Side-chain requirements of a minibinder against Faecalicoccus acylphosphatase

A tyrosine on a helix of Faecalicoccus acylphosphatase sits in the middle of the site considered here, which continues through a short loop into a strand. Its partner is a helical minibinder of 72 residues. All structures and effects on binding described below are computational predictions, not laboratory measurements.

The target sequence is: MHFFNHHSQNMKSTSSSSIRKQIRFTGIVQGVGFRFLVQQLANQYHISGWVQNQWDGSVIAQLQGEPDAINKLIEKLYEDHYIQIDEMKQETIPIQMETGFRVRY

The starting binder sequence is: SLRGMTVEQIAARVREEMRQSEDPPVTRAKFKSQLRRFPDNTPEMRAMKERISKLIEKLAAERAAELAAAAQ

Folding the sequences together gives this model.
Amino acid sequence: MHFFNHHSQNMKSTSSSSIRKQIRFTGIVQGVGFRFLVQQLANQYHISGWVQNQWDGSVIAQLQGEPDAINKLIEKLYEDHYIQIDEMKQETIPIQMETGFRVRY
Amino acid sequence: SLRGMTVEQIAARVREEMRQSEDPPVTRAKFKSQLRRFPDNTPEMRAMKERISKLIEKLAAERAAELAAAAQ
Repeated sequence: MHFFNHHSQNMKSTSSSSIRKQIRFTGIVQGVGFRFLVQQLANQYHISGWVQNQWDGSVIAQLQGEPDAINKLIEKLYEDHYIQIDEMKQETIPIQMETGFRVRY
Repeated sequence: SLRGMTVEQIAARVREEMRQSEDPPVTRAKFKSQLRRFPDNTPEMRAMKERISKLIEKLAAERAAELAAAAQ
């Protein structure tokens, strides 16, 4: 990630334009490359956070970035033909100091 | 989910959700994904899916225009 120089701008310091969402995905979302697709898209759209399979077959992601970027990621997930999102439960959560996007095991 | 719905029920659901949508491209993608799951092995089913698909596209474009106008 390219940071602006230190003269007045830090991606974290513009948090009023960034949000953090926790999203639980249900459906055919494990064993189908879902987490890695989320990671690829998050890197492409400069979204930080993580994604993790749950014991009950769902996947939880925390996505931090610009609202339009998060919405674009979600749009691209629906466009994939191998994964199947049956339900998506979202909630806004507090911003965290975090860089990059990772798959959690 | 659209499973078990008549064509009229699906159309009503699309209208309702699109009217409330804050991001029409996402809502469009959601419905297109759901519609893709329906069989299309008969001319009747293919015609139904085409009609709903056209409705989704039309309403998504209209909602996007509404949001763009409201944002100026």

In the starting model, the binder's second helix lies against this site. Binder Val26 rests on target Asn71 and Ile74, binder Ala29, Lys30 and Ser33 gather around target Tyr78, and binder Arg36 and Arg37 reach the loop and strand. Each variant is made from, and compared with, the best design so far, termed the baseline. All mutations are in the binder.

Next to the baseline, the variant combining p.Lys30Met and p.Arg36Tyr is predicted to bind the target far worse. Originally, Lys30 lies against target Tyr78, while Arg36 hydrogen-bonds to the backbone of target Tyr78 and Asp80 and leans on His81. The variant cannot be placed reliably on the target. Tyrosine lacks arginine's multiple hydrogen-bond donors, a plausible cause, although the two mutations cannot be judged separately.

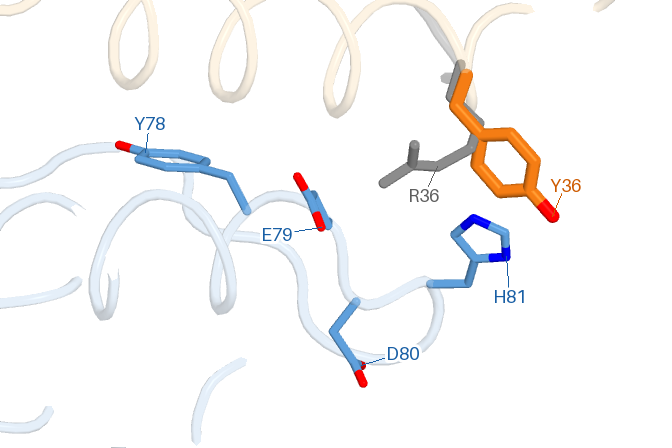
The p.Arg36Tyr mutation is shown with the old side chain in gray, the new one in orange, and target Tyr78, Glu79, Asp80 and His81 in blue. The close-ups each come from a single predicted structure, whose polar contacts are dashed; the text goes by what most predictions agree on, which may be fewer bonds.

All told, the variant with p.Ala29Trp and p.Arg37Tyr is expected to bind much more weakly. Ala29 sits against target Glu75 and Tyr78. Arg37 contacts target Gln84, hydrogen-bonds to the Ile85 backbone and forms a salt bridge with Asp86. No dependable pose emerges with the aromatic replacements, which could reflect crowding at position 29, loss of charge at position 37, or both.

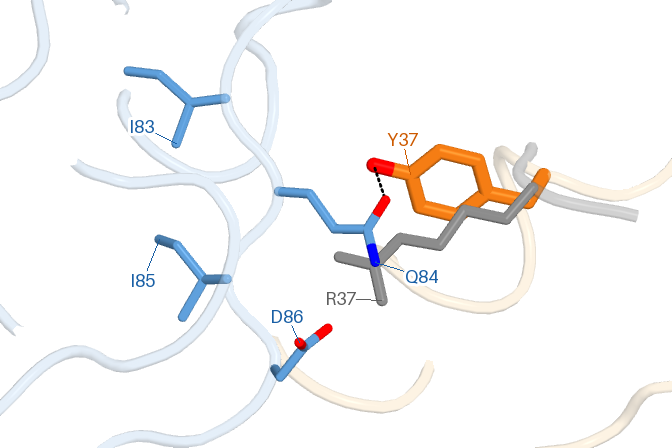
The p.Arg37Tyr mutation appears beside target Ile83, Gln84, Ile85 and Asp86.

As I read the prediction, p.Asp23Thr is a gain for binding. Asp23, in a binder loop, touches and hydrogen-bonds to target Asn71, whereas threonine only grazes it. These reduced contacts do not explain the improvement, though removing a negative charge near a fairly acidic site may help. The mutation enters the baseline.

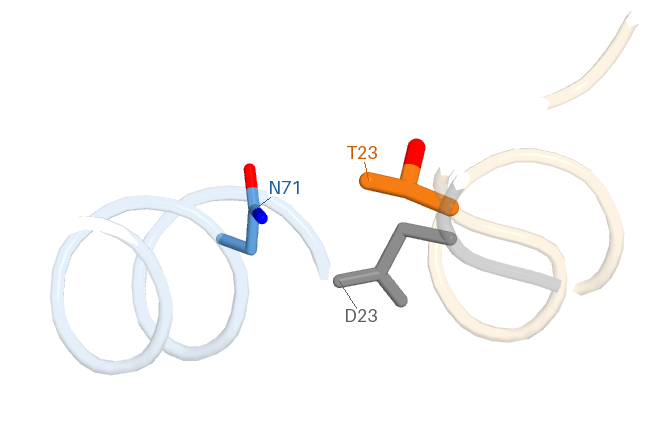
The p.Asp23Thr mutation is drawn with target Asn71.

When p.Arg37Lys is modeled, the complex is destabilized. Lysine keeps the contact with target Gln84 and the salt bridge to Asp86, but loses the hydrogen bond to the Ile85 backbone. Positive charge therefore seems insufficient: arginine's broad guanidinium group can engage several acceptors in a way that a single amino group may not. Arg37 stays.

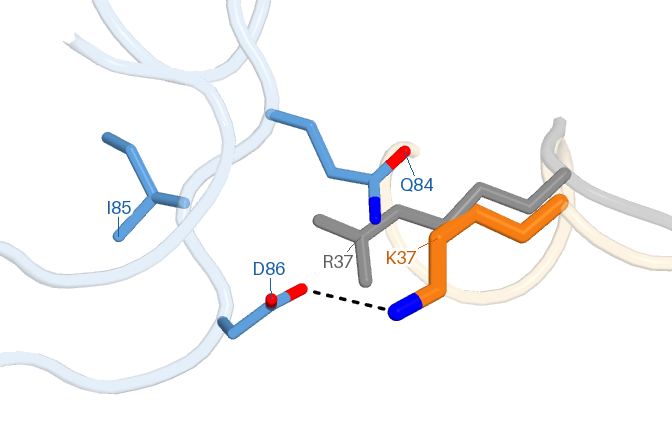
The p.Arg37Lys mutation is shown with target Gln84, Ile85 and Asp86.

Taken as a whole, the variant with p.Lys30His and p.Arg36Lys is predicted to bind far less tightly than the baseline. The old residues hold target Tyr78 and the adjoining loop, and the new ones have no trustworthy placement. Keeping a positive charge at position 36 does not preserve the modeled interface here, perhaps because the backbone hydrogen bonds need arginine's geometry, but the histidine could equally be responsible.

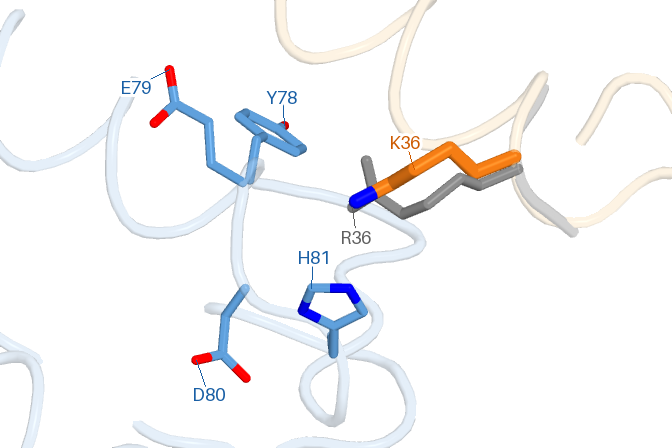
The p.Arg36Lys mutation appears with target Tyr78, Glu79, Asp80 and His81.

Compared with the baseline, the p.Ala29Leu variant binds far worse in the prediction. Alanine's methyl group fits against target Glu75 and Tyr78, and with leucine the model finds no convincing arrangement. This single mutation isolates position 29. Since leucine is generally comfortable in helices, lack of room at the interface is the likelier explanation.

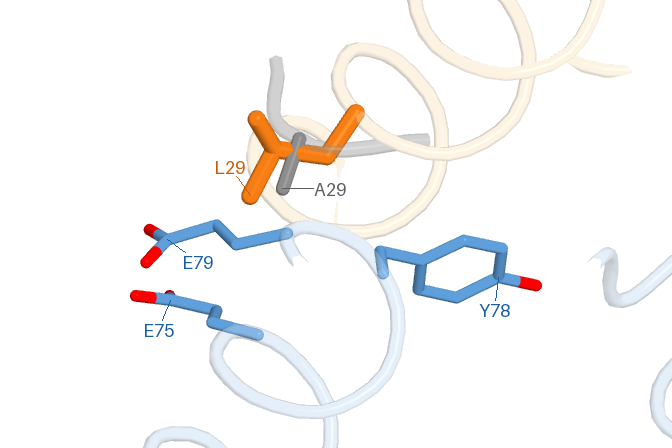
The p.Ala29Leu mutation is drawn beside target Glu75, Tyr78 and Glu79.

Overall, the variant with p.Pro25His and p.Arg37Ser is computed to bind much more weakly. Pro25, early in the second helix, only brushes target Glu75, while Arg37 engages the target strand from Gln84 to Asp86. The new contacts are uncertain. Serine is short and uncharged, making loss of the strand contacts a reasonable suspicion, without clearing the histidine.

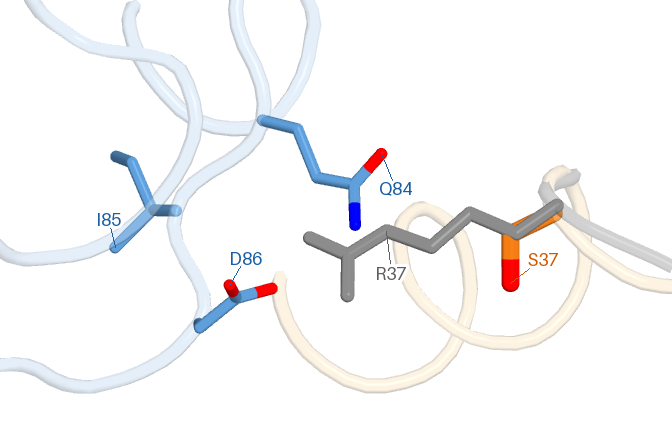
The p.Arg37Ser mutation is shown beside target Gln84, Ile85 and Asp86.

In my reading of the model, p.Ala29Leu with p.Lys30Met is a large loss for binding. Both original residues touch target Tyr78, and their replacement leaves the binder without a reliable pose. Leucine alone already produces such a loss, so this shows only that a flexible, nonpolar methionine next door does not rescue it.

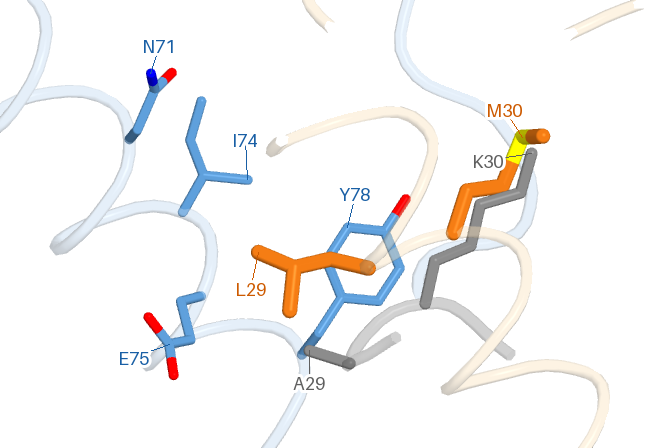
The p.Ala29Leu and p.Lys30Met mutations appear with target Asn71, Ile74, Glu75 and Tyr78.

When p.Pro25Lys and p.Ala29Tyr are modeled together, the complex is strongly destabilized. Lysine might in principle pair with target Glu75, which proline scarcely reaches, but the structure is too uncertain to show this. A tyrosine ring in the space that alanine occupies beside target Glu75 and Tyr78 fits the crowding explanation.

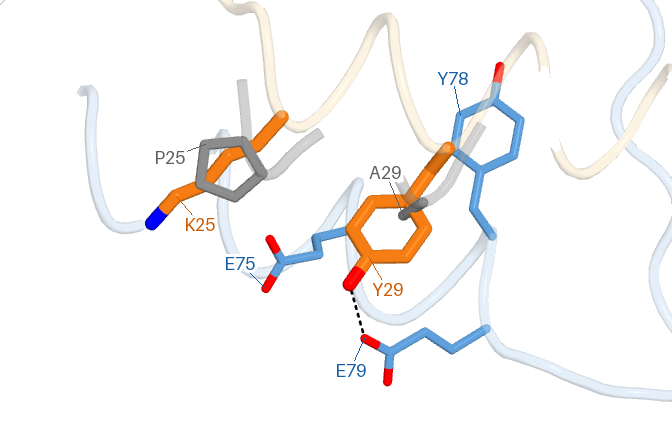
The p.Ala29Tyr and p.Pro25Lys mutations are drawn with target Glu75, Tyr78 and Glu79.

Taken as a pair, p.Pro25Ala and p.Arg36His are expected to make binding far less tight than in the baseline. Proline has little contact to lose, whereas Arg36 supplies hydrogen bonds to the backbone of target Tyr78 and Asp80. Histidine, shorter and mostly neutral, probably cannot replace them. With two mutations and no credible pose, this remains an inference.

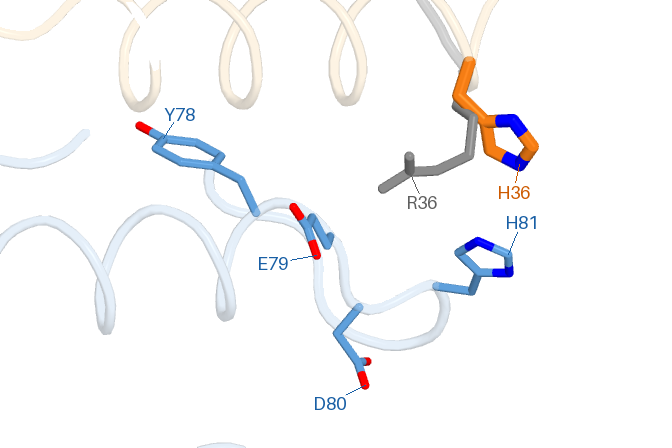
The p.Arg36His mutation is shown with target Tyr78, Glu79, Asp80 and His81.

Next to the baseline, the variant with p.Ala29Gly and p.Lys30Met is predicted to bind far worse. The contacts of both positions with target Tyr78 give way to an undetermined interface. Crowding cannot be blamed on glycine, which instead removes the methyl contact and tends to loosen helices. Position 29 may thus need a side chain of just alanine's size, although methionine could also account for this result.

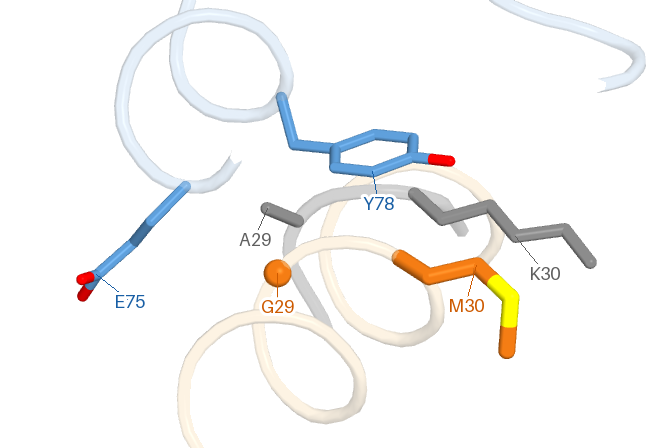
The p.Ala29Gly and p.Lys30Met mutations appear beside target Glu75 and Tyr78.

All told, the variant with p.Pro25Gly and p.Lys30Arg shows about the same predicted binding as the baseline. Glycine skims target Glu75 as proline does, and arginine takes over lysine's contact with target Tyr78, consistent with both offering a long aliphatic stem. Elsewhere, binder Val26 shifts from target Tyr78 to Ile74, and binder Arg28 gains a salt bridge to target Glu75. Neither mutation is carried forward from this variant.

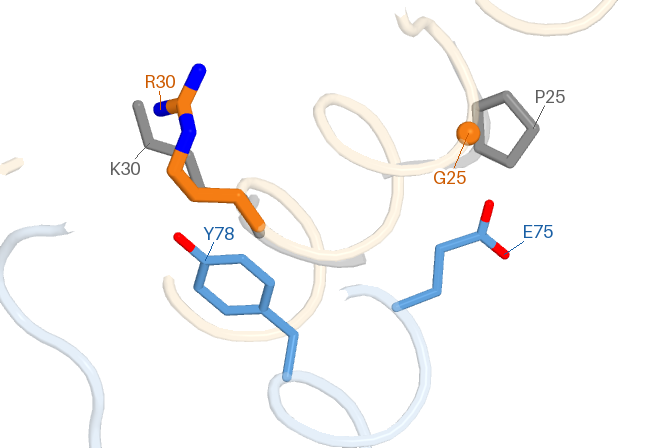
The p.Lys30Arg and p.Pro25Gly mutations are shown with target Glu75 and Tyr78.

As I see it, p.Pro25Ile with p.Arg37Lys is a loss for predicted binding. Isoleucine makes fuller contact with target Glu75 than proline, and the same changes at binder Val26 and Arg28 recur. Lys37, however, retains only the contact with target Gln84, losing both Ile85 and Asp86. The result agrees with that for lysine alone, and the added packing apparently does not compensate.

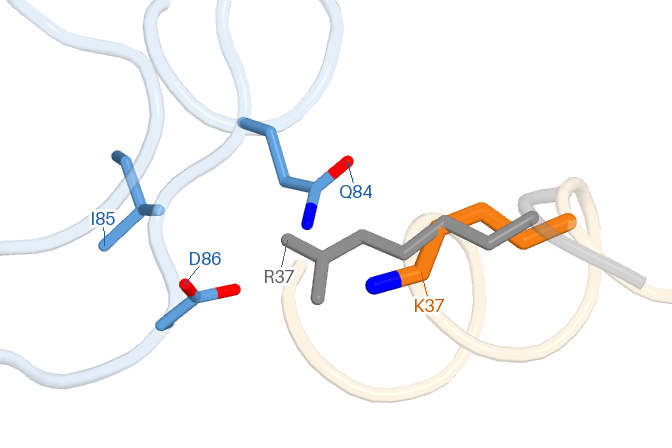
The p.Arg37Lys mutation is drawn beside target Gln84, Ile85 and Asp86.

When p.Ser33Ile and p.Arg37Ser are modeled, the complex is greatly destabilized. In the baseline, the small Ser33 lies against target Tyr78 and Arg37 reaches the target strand; the variant has no well-defined placement. A branched isoleucine may crowd the tyrosine while serine falls short of the strand, but their shares are unresolved.

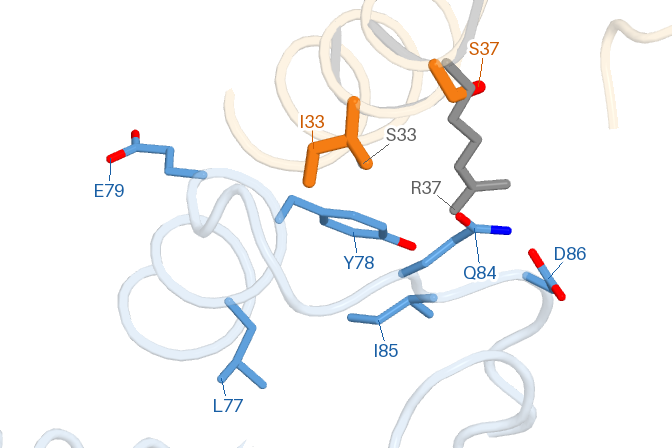
The p.Arg37Ser and p.Ser33Ile mutations are laid onto the earlier design's pose, with target Leu77, Tyr78, Glu79, Gln84, Ile85 and Asp86.

Taken together, p.Ala11Glu and p.Met45Gln give a variant predicted to bind far more tightly than the baseline. The positions lie in the binder's first and third helices, respectively, and neither makes persistent contact with the target before or after. Contacts therefore do not explain the gain. The more polar side chains might favor the binder's own fold or surface. Both join p.Asp23Thr in the baseline.

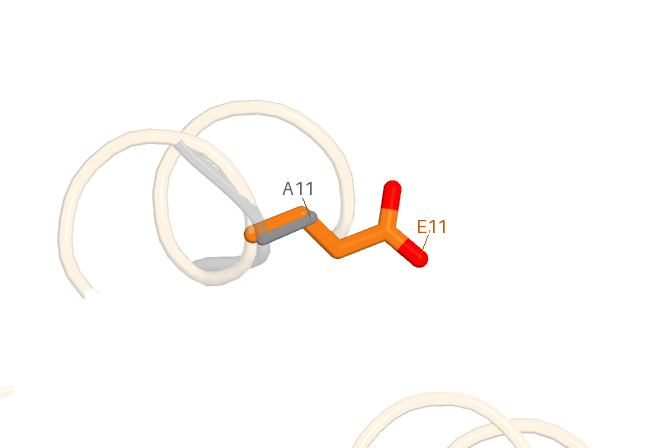
The p.Ala11Glu mutation is shown, with no target residue near enough to draw.

Against this new baseline, the p.Ala29Leu variant is again predicted to bind far worse. Alanine's fit against target Glu75 and Tyr78 is replaced by no reliable arrangement. The distant mutations evidently do not relieve what appears to be a local limit on size.

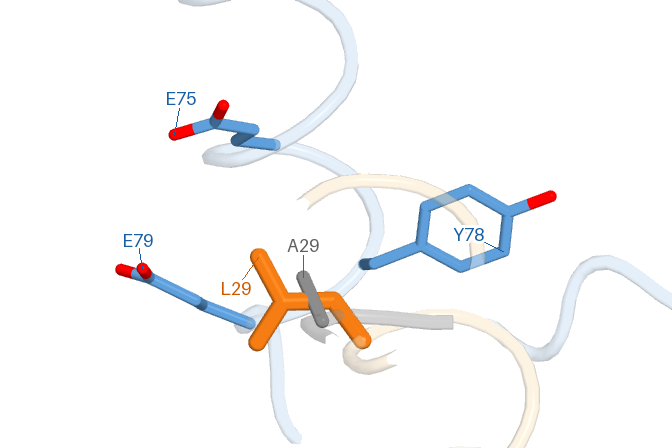
The p.Ala29Leu mutation appears with target Glu75, Tyr78 and Glu79.

On balance, the variant with p.Pro25Gly and p.Phe38Leu is computed to bind more strongly. Position 25 still only grazes target Glu75, and position 38, in a binder loop, has no lasting target contact with either side chain. Binder Val26 moves from target Tyr78 to Ile74, and binder Arg37 gains a hydrogen bond to the backbone of target Ile83. Leucine may let the neighboring arginine settle differently, but neither mutation is tested alone. Both are retained.

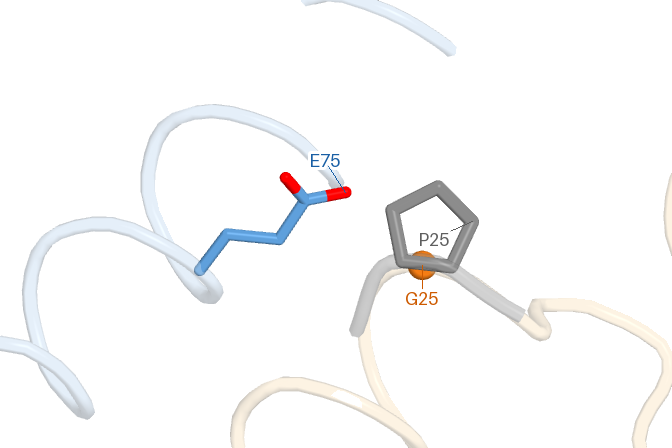
The p.Pro25Gly mutation is drawn with target Glu75.

The best design overall carries p.Ala11Glu, p.Asp23Thr, p.Pro25Gly, p.Phe38Leu and p.Met45Gln. It is predicted to bind far better than the start, and its interface is modeled with confidence.

Its sequence is: SLRGMTVEQIEARVREEMRQSETPGVTRAKFKSQLRRLPDNTPEQRAMKERISKLIEKLAAERAAELAAAAQ

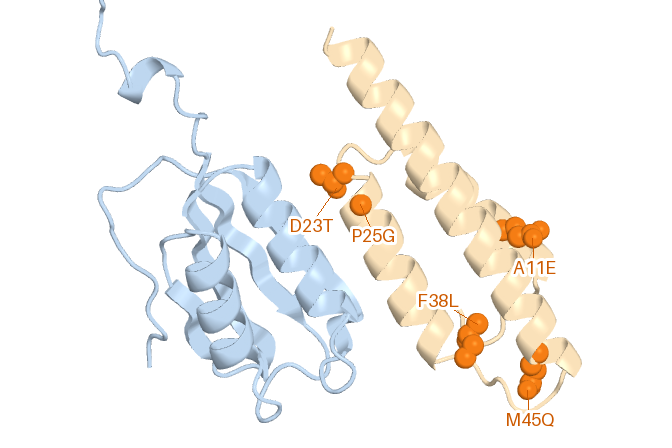
The whole final complex is shown with the target in pale blue, the binder in pale orange, and side chains that differ from the start as orange spheres.

The predictions favor a binder helix that fits closely around target Tyr78. Binder Val26 supplies a compact nonpolar contact with target Asn71 and Ile74. The tyrosine itself is met by alanine at binder position 29, a small serine at 33, and a long side chain at 30, where arginine appears tolerated in place of lysine. Two binder arginines then hold the target backbone: Arg36 at Tyr78 and Asp80, alongside His81, and Arg37 at Ile83, alongside Gln84. Outside this core, the models favor threonine at 23, Glu11 paired with Gln45, and Gly25 paired with Leu38.

The clearest changes to avoid are added bulk at position 29 and replacement of Arg37, even by lysine. The predictions also disfavor replacing Arg36, enlarging Ser33, and placing glycine at 29 or methionine or histidine at 30, although that evidence comes only from paired mutations.